# Side-chain recognition of a plant peptidylprolyl isomerase by an antibody Fv

The target was a peptidylprolyl isomerase from a flowering plant, a type of enzyme that interconverts cis and trans peptide bonds preceding proline. Its site combined an aromatic surface with adjoining loops and short helices.

Target sequence: MGVEKQVIRPGTGPKPTPGQTVTVHCTGYGKNGDLSEKFWSTKDPGQQPFSFQIGKGSVIKGWDEGVMGMQVAEVARLRVLFHQTLNPFQVYLVVLQLHI

Starting Fv: VH: EVQLQESGPSLVKPSQTLSLTCSVTGDSVTSNYWSWIRKFPGNKLEYMGYIDDDGDPYYHPSLKSRISITRDTSKNQHYLQLSSVTTEDTATYYCANGSLDYWGEGTLVTVSA VL: DIVLTQSPATLSVTPGDSVSLSCRASQSVLFSVHWYQQKSHESPRLLIKYISNLESGIPSRFSGSGSGTDFTLSINSVETEDFGMYFCQQGMVNPYTFGGGTKLEIK

A model of the two together, with the target as the first chain:
Amino acid sequence: MGVEKQVIRPGTGPKPTPGQTVTVHCTGYGKNGDLSEKFWSTKDPGQQPFSFQIGKGSVIKGWDEGVMGMQVAEVARLRVLFHQTLNPFQVYLVVLQLHI
Amino acid sequence: EVQLQESGPSLVKPSQTLSLTCSVTGDSVTSNYWSWIRKFPGNKLEYMGYIDDDGDPYYHPSLKSRISITRDTSKNQHYLQLSSVTTEDTATYYCANGSLDYWGEGTLVTVSA
Amino acid sequence: DIVLTQSPATLSVTPGDSVSLSCRASQSVLFSVHWYQQKSHESPRLLIKYISNLESGIPSRFSGSGSGTDFTLSINSVETEDFGMYFCQQGMVNPYTFGGGTKLEIK
């Protein structure tokens, strides 16, 4: 497993199934190793929510696995660990929508 | 300090299997992801795949039928095998860790009759 | 596959100039954009990871920025050791891909 996940706020909707398209907002923290510093967000001006097909290896494994267990409206913090011992990054995700 | 070194033949004939070894010092082969990347003539880089810390590989889809990435934990090495090579596989081959911040020196492999 | 288009292909400058190198992705790759330098006869060296995070040991004259699909590597006051190839790379959408590179050369 290449990700650590912490639920920040539980969701109220369904969880994704493999092959669905999932749309998320996300915000990345860890600018120059400082985990209190935001460096990027889909909510920033000029950005959009990110969509991907889940459970099919379309994106990095930590996201494919980490988002699979999330409900719609859930907020979770993910930390991708597979190559990070020096400057870990944390990502807060909100699942907005599941598509067929 | 993590150090990576590629070794293997510099010349391979078409249709043969290209086999390369990456020797790892300063880290355990089981405590990181380990990648193979190649650079074609003309400066095009291609990510070929990795082996994760559990020993499970990921392969570029265009190579999936011909590529194998494995490891030997007792020798602290990981390996690339690319079967059925053609002249289009001529490239400099690099091994690296998963985050691509440690790279080997690279080894030029020429595929020629 | 995600195509990363780097421009210009070659950038000729005098030491002391400030420059910007462009990388455009064919679709969103979130923040998983990384920059490498490769000098002649050397292996690639990671400069910047996750758009803007300077790798340890890299001079502060290097910086990165970008959003969505448009990413920039900036070098403030180019030094003679900075000449070489620069590649962007995305690591979000499988398979990982590299840009075609920008050659930074002395004018």

Numbering is sequential along each chain; binder residues carry VH or VL, and all others are the target's. Structures and effects on binding were computed, not measured.

Initially, the VL loops met the aromatic surface around Trp40, Phe50 and Trp63 and the loop from Gly57 to Ile60. VH contacted Phe82 and His83, and VH Asp52 formed a salt bridge with Lys61. Each variant was compared with the template, the best design up to that point.

## VH N32S

Were the binder to take on VH N32S, the predicted result would be essentially unchanged binding. VH Asn32, in CDR-H1, only grazed Phe82 and His83, and serine grazed Gln84 instead. The amide apparently contributed little, and the template was kept.

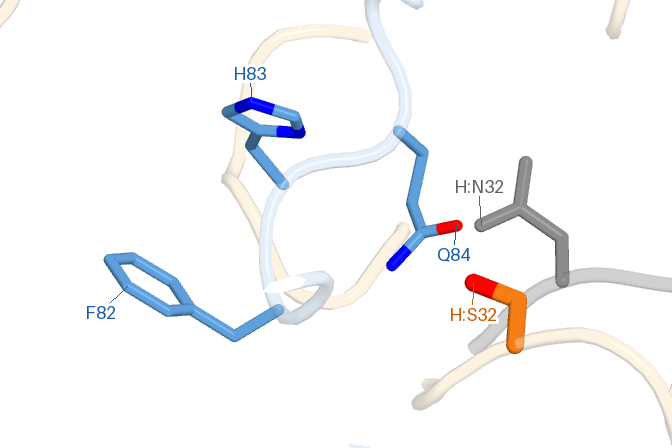
VH N32S near Phe82, His83 and Gln84, with the old side chain gray, the new one orange and target residues blue. In every panel, a dashed line is a polar contact in that particular model; the discussion ignores those that don't recur across predictions.

## VL N94T

VL N94T was predicted to reduce affinity relative to the template. In CDR-L3, VL Asn94 hydrogen-bonded to the backbone of Gly57, Ser58 and Val59. Threonine bonded to Gly57 and Ser58 and rested against the latter, but lost Val59, while VL Ser28 lost Phe50. The longer amide probably suited this run of backbone better.

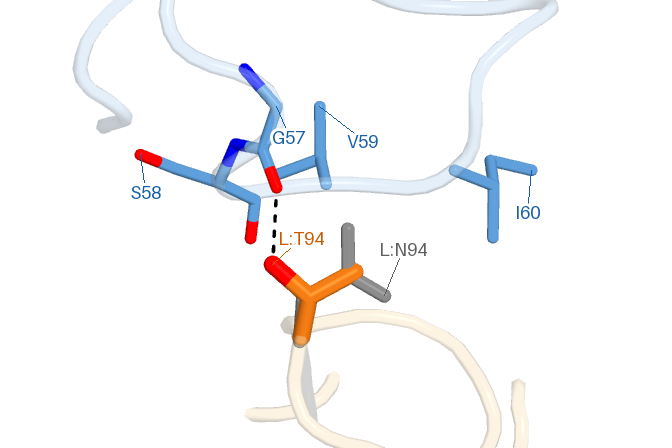
VL N94T beside Gly57, Ser58, Val59 and Ile60.

## VL F31L

Per the model, VL F31L probably impaired recognition. VL Phe31, in CDR-L1, lay against Phe39, Trp40 and Val91. Leucine kept Trp40 and reached Phe89 but gave up the others, and VL Asn53 lost Phe89. Hydrophobicity alone seemed insufficient where a broad ring had fitted.

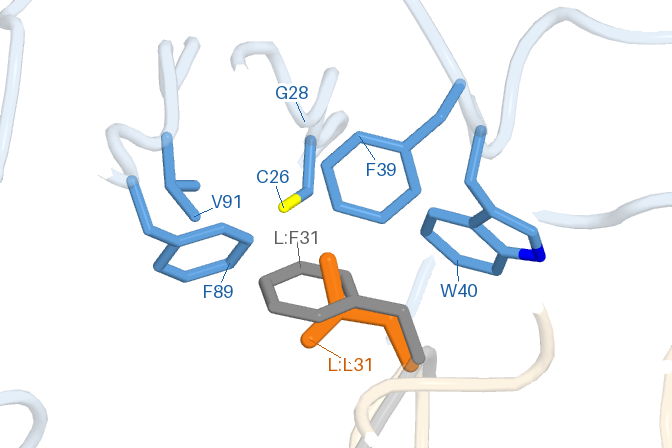
VL F31L with Phe39, Trp40, Phe89 and Val91.

## VL G91P

With VL G91P, computed binding came out far weaker than for the template. VL Gly91 had only brushed Ile60, yet the proline variant could not be placed reliably on the target. Proline restricts the backbone and may have distorted CDR-L3 just ahead of its contact residues.

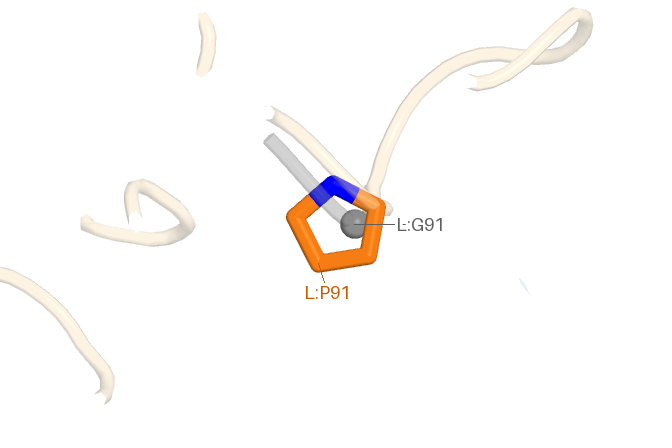
VL G91P, with no target residue close enough to be drawn.

## VL L30D

If the binder took on VL L30D, its engagement was expected to be severely impaired. VL Leu30, in CDR-L1, nestled among Cys26, Trp40, Phe50 and Trp63; with aspartate, no dependable binding arrangement emerged. Burying a carboxylate in this nonpolar pocket would probably cost hydration with little in return.

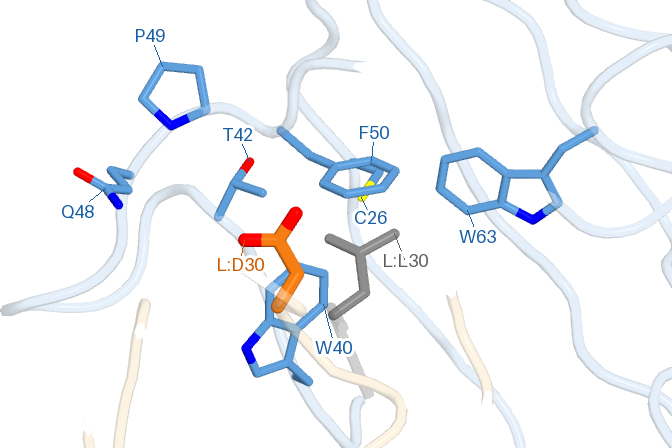
VL L30D with Cys26, Trp40, Phe50 and Trp63.

## VH G98Q

Adopting VH G98Q would, by prediction, leave binding about the same. VH Gly98, in CDR-H3, skirted Phe82 and His83. Glutamine merely brushed Phe82, and neighboring VH Ser99 lost His83. This margin seemed to have room for a side chain but no partner for it, and glycine stayed.

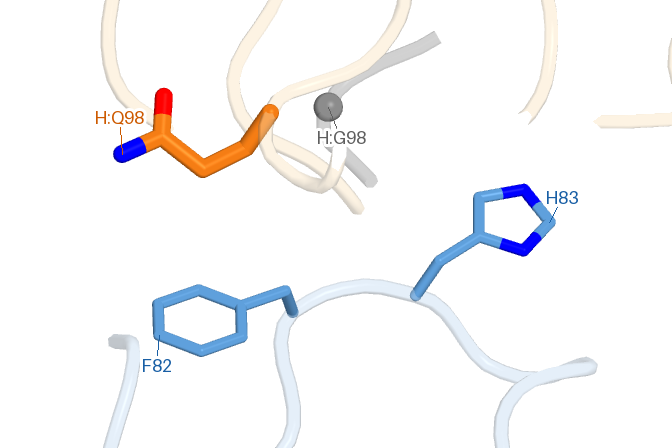
VH G98Q near Phe82 and His83.

## VL F31Y

VL F31Y was predicted to preserve the template's affinity. Tyrosine retained phenylalanine's contacts with Phe39, Trp40 and Val91, added Phe89 and Trp63, and hydrogen-bonded to the latter. Desolvating the hydroxyl may have offset these gains. Phenylalanine was kept; considered alongside leucine, the result suggested that the ring mattered most.

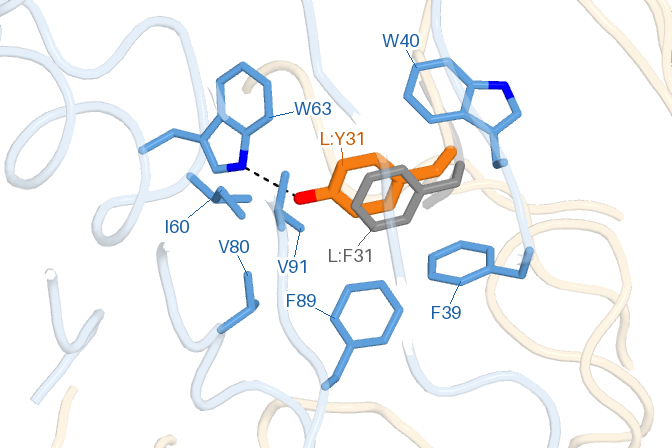
VL F31Y with Phe39, Trp40, Trp63, Phe89 and Val91.

## VL S28L

The model indicated that VL S28L probably weakened recognition. Serine and leucine at this CDR-L1 position both touched Phe50, so the extra bulk found no new partner. Farther away, the VH Ser31 backbone gained a hydrogen bond to His83 while VH Ser99 lost contact with it. These shifts did not clearly explain the loss.

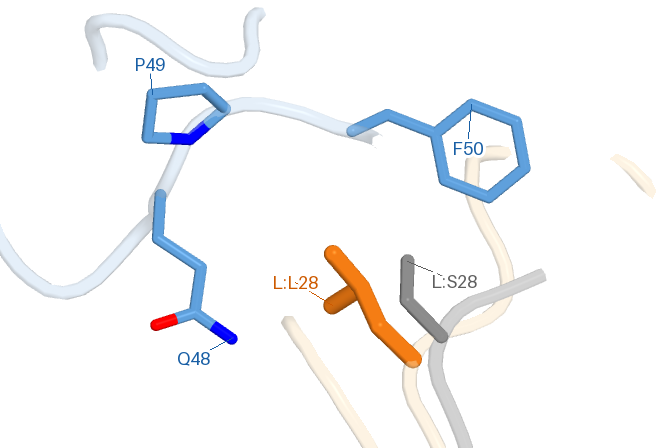
VL S28L beside Gln48, Pro49 and Phe50.

## VL V93S

With VL V93S, modelled binding came out weaker. VL Val93, in CDR-L3, lightly touched Phe50, Ser58 and Val59; serine no longer reached Phe50. VH Asp101 gained Leu86, but VL Met92 lost Ile60, VL Asn53 lost Phe89 and VH Ser99 lost His83. A small polar group probably supported the loop poorly against this largely nonpolar patch.

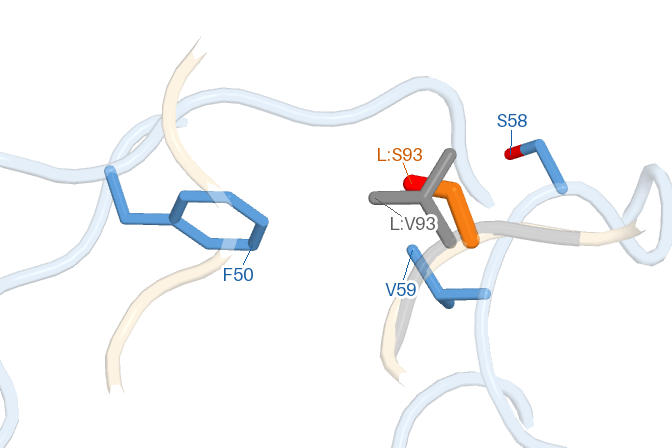
VL V93S near Phe50, Ser58 and Val59.

## VL N53Q

If the binder took on VL N53Q, its engagement was expected to be enhanced. In CDR-L2, glutamine kept asparagine's hydrogen bond to the backbone of target Asn32 but relinquished close contact with Lys31 and Phe89. Meanwhile, VL Phe31 gained Phe89 and VL Asn94 settled against Ser58. The longer side chain may have held the bond while letting other residues seat better. This variant became the template.

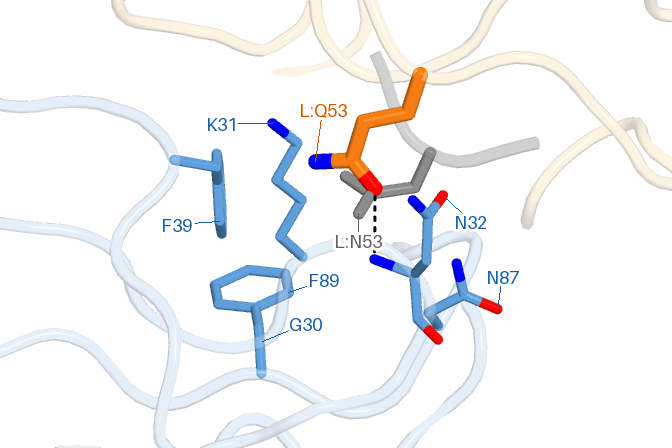
VL N53Q with target Lys31, Asn32 and Phe89.

## VL S32L

Introducing VL S32L would bring a predicted improvement in binding. VL Ser32, in CDR-L1, had no persistent partner, whereas leucine reached Ile60. Covering this aliphatic side chain plausibly outweighed the accompanying loss of contact between VH Tyr33 and Phe82. The replacement was carried forward.

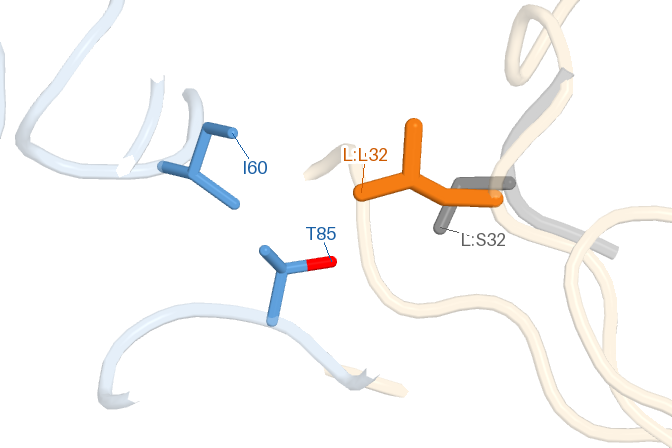
VL S32L beside Ile60 and Thr85.

## VL Y96G

Compared with the new template, VL Y96G was predicted to leave affinity roughly unchanged. VL Tyr96, in CDR-L3, lay against Ile60, and glycine made no lasting contact. The ring may have been redundant because VL Leu32 and VL Met92 also covered Ile60. Tyrosine was nevertheless retained.

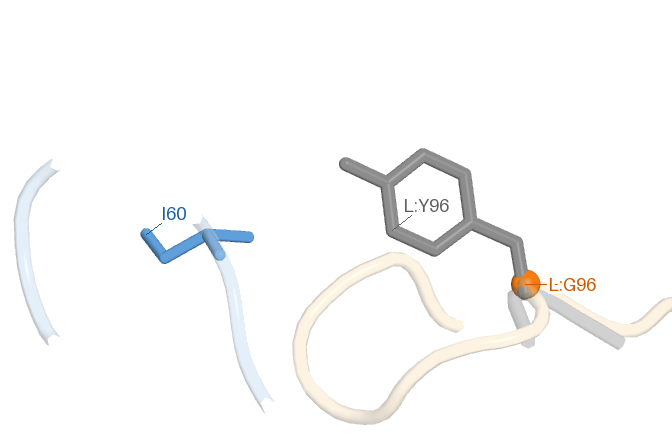
VL Y96G near Ile60.

## VL V93F

Per the model, VL V93F probably enhanced recognition. Where valine had only skimmed Ser58 and Val59, phenylalanine fitted against Phe50, Phe52 and Val59. VL Leu32 and VL Met92 lost their packing with Ile60, and VL Asn94 its packing with Ser58, but filling the aromatic patch apparently counted for more. This variant became the template.

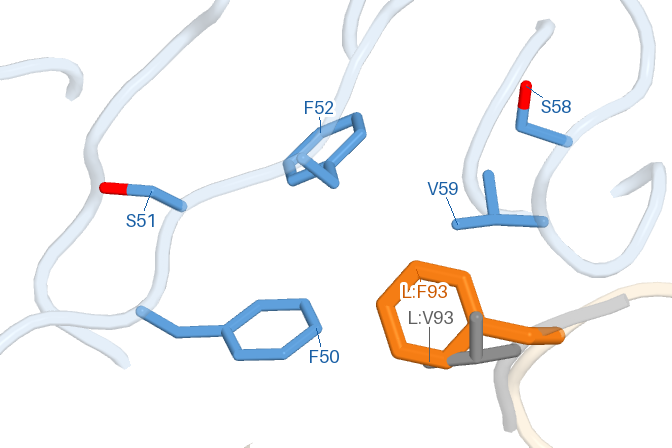
VL V93F with Phe50, Phe52, Ser58 and Val59.

## VL L30Y

With VL L30Y, computed binding came out far weaker. Tyrosine kept Trp40 and Phe50 but left leucine's deeper partners, Cys26 and Trp63, for Gln48 and Pro49, hydrogen-bonding to the Pro49 backbone. Neighboring contacts shifted too: VL Phe31 traded Val91 for Trp63, and VL Ser28 lost Phe50. Together with aspartate, this suggested a pocket suited to a compact, nonpolar side chain.

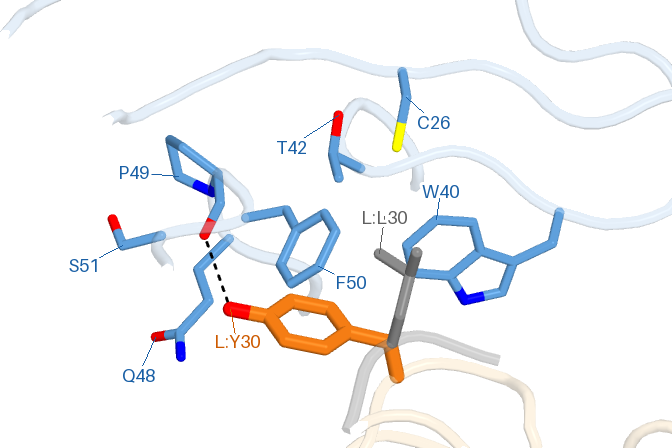
VL L30Y with Cys26, Trp40, Gln48, Pro49, Phe50 and Trp63.

## VL F93W

If the binder took on VL F93W, its engagement was expected to be impaired. Tryptophan retained Phe50, Phe52 and Val59 and added Ser58, while VL Gln53 lost a contact with Lys31. The contacts offered little explanation, though the indole may have exceeded the size this patch accommodated best.

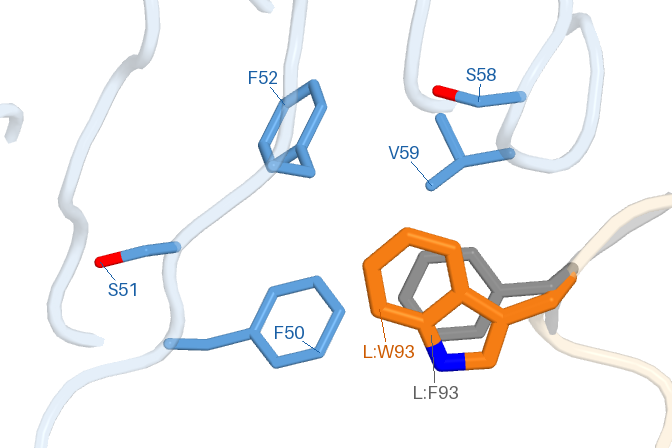
VL F93W with Phe50, Phe52, Ser58 and Val59.

## VH N32D

Were the binder to take on VH N32D, predicted binding would hardly change. Aspartate turned asparagine's glancing contact with His83 into a hydrogen bond, and VH Ser99 gained a backbone bond to the same residue. Such peripheral bonds may simply have replaced bonds to water. As with serine, the template was kept.

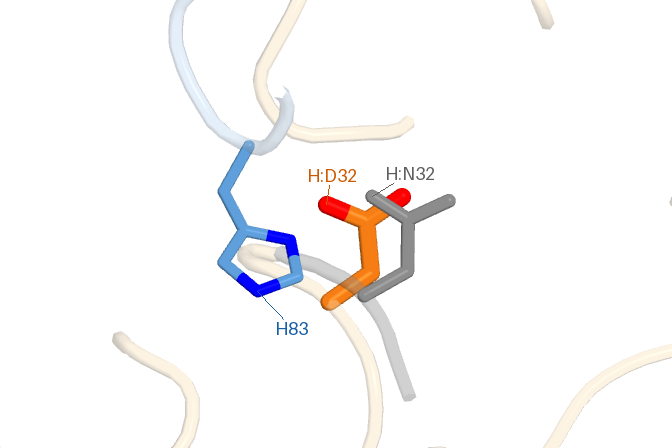
VH N32D beside His83.

## VH S31T

VH S31T was predicted to maintain the template's affinity. Serine at this CDR-H1 position had slight contact with His83, and threonine hydrogen-bonded to it through its backbone. The added methyl group seemed to contribute little, and the replacement was not adopted.

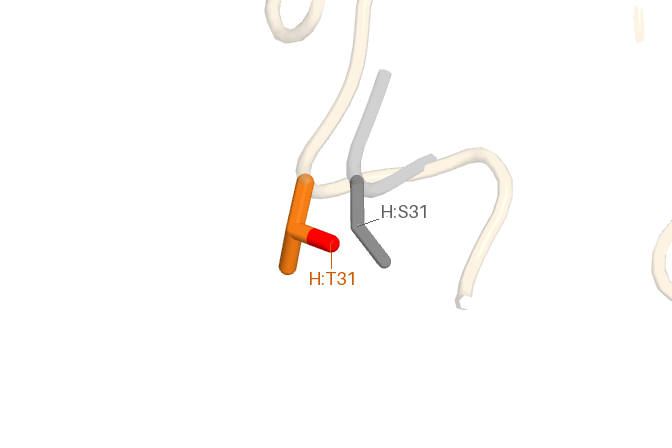
VH S31T, with no target residue close enough to be drawn.

## What the target wants from a binder

The best design carried VL S32L/N53Q/V93F. It was predicted to bind far better than the starting Fv, through a confidently modelled interface.

Final Fv: VH: EVQLQESGPSLVKPSQTLSLTCSVTGDSVTSNYWSWIRKFPGNKLEYMGYIDDDGDPYYHPSLKSRISITRDTSKNQHYLQLSSVTTEDTATYYCANGSLDYWGEGTLVTVSA VL: DIVLTQSPATLSVTPGDSVSLSCRASQSVLFLVHWYQQKSHESPRLLIKYISQLESGIPSRFSGSGSGTDFTLSINSVETEDFGMYFCQQGMFNPYTFGGGTKLEIK

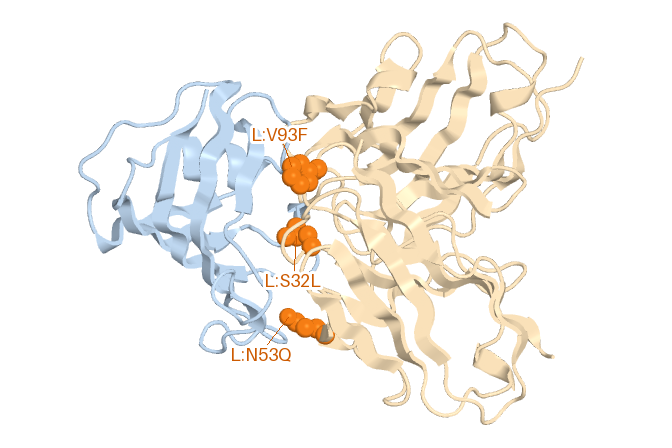
The final complex, with the target pale blue, the binder pale orange and side chains that differ from the start as orange spheres.

The predictions favored an interface carried mainly by VL, with hydrophobic side chains matched to each recess: leucine at VL 30 among Cys26, Trp40, Phe50 and Trp63; phenylalanine or tyrosine at VL 31 against Phe39 and Trp40; and phenylalanine at VL 93 against Phe50, Phe52 and Val59. Leucine was also favored at VL 32, although its Ile60 contact did not persist. Amides suited the target's loop backbones, with asparagine at VL 94 and glutamine at VL 53.

VL Met92, the VH Asp52 salt bridge, and a final cluster around Leu86 that included VL Tyr50 also formed part of the interface but were never varied. The replacements tried at VH 31, 32 and 98 and VL 96 made little predicted difference.

The predictions most strongly disfavored charge or a bulky ring at VL 30 and proline at VL 91. They also argued against leucine at VL 28 or 31, serine or tryptophan at VL 93, and threonine at VL 94. Fit to the aromatic surface appeared to matter more than added bulk or peripheral hydrogen bonds.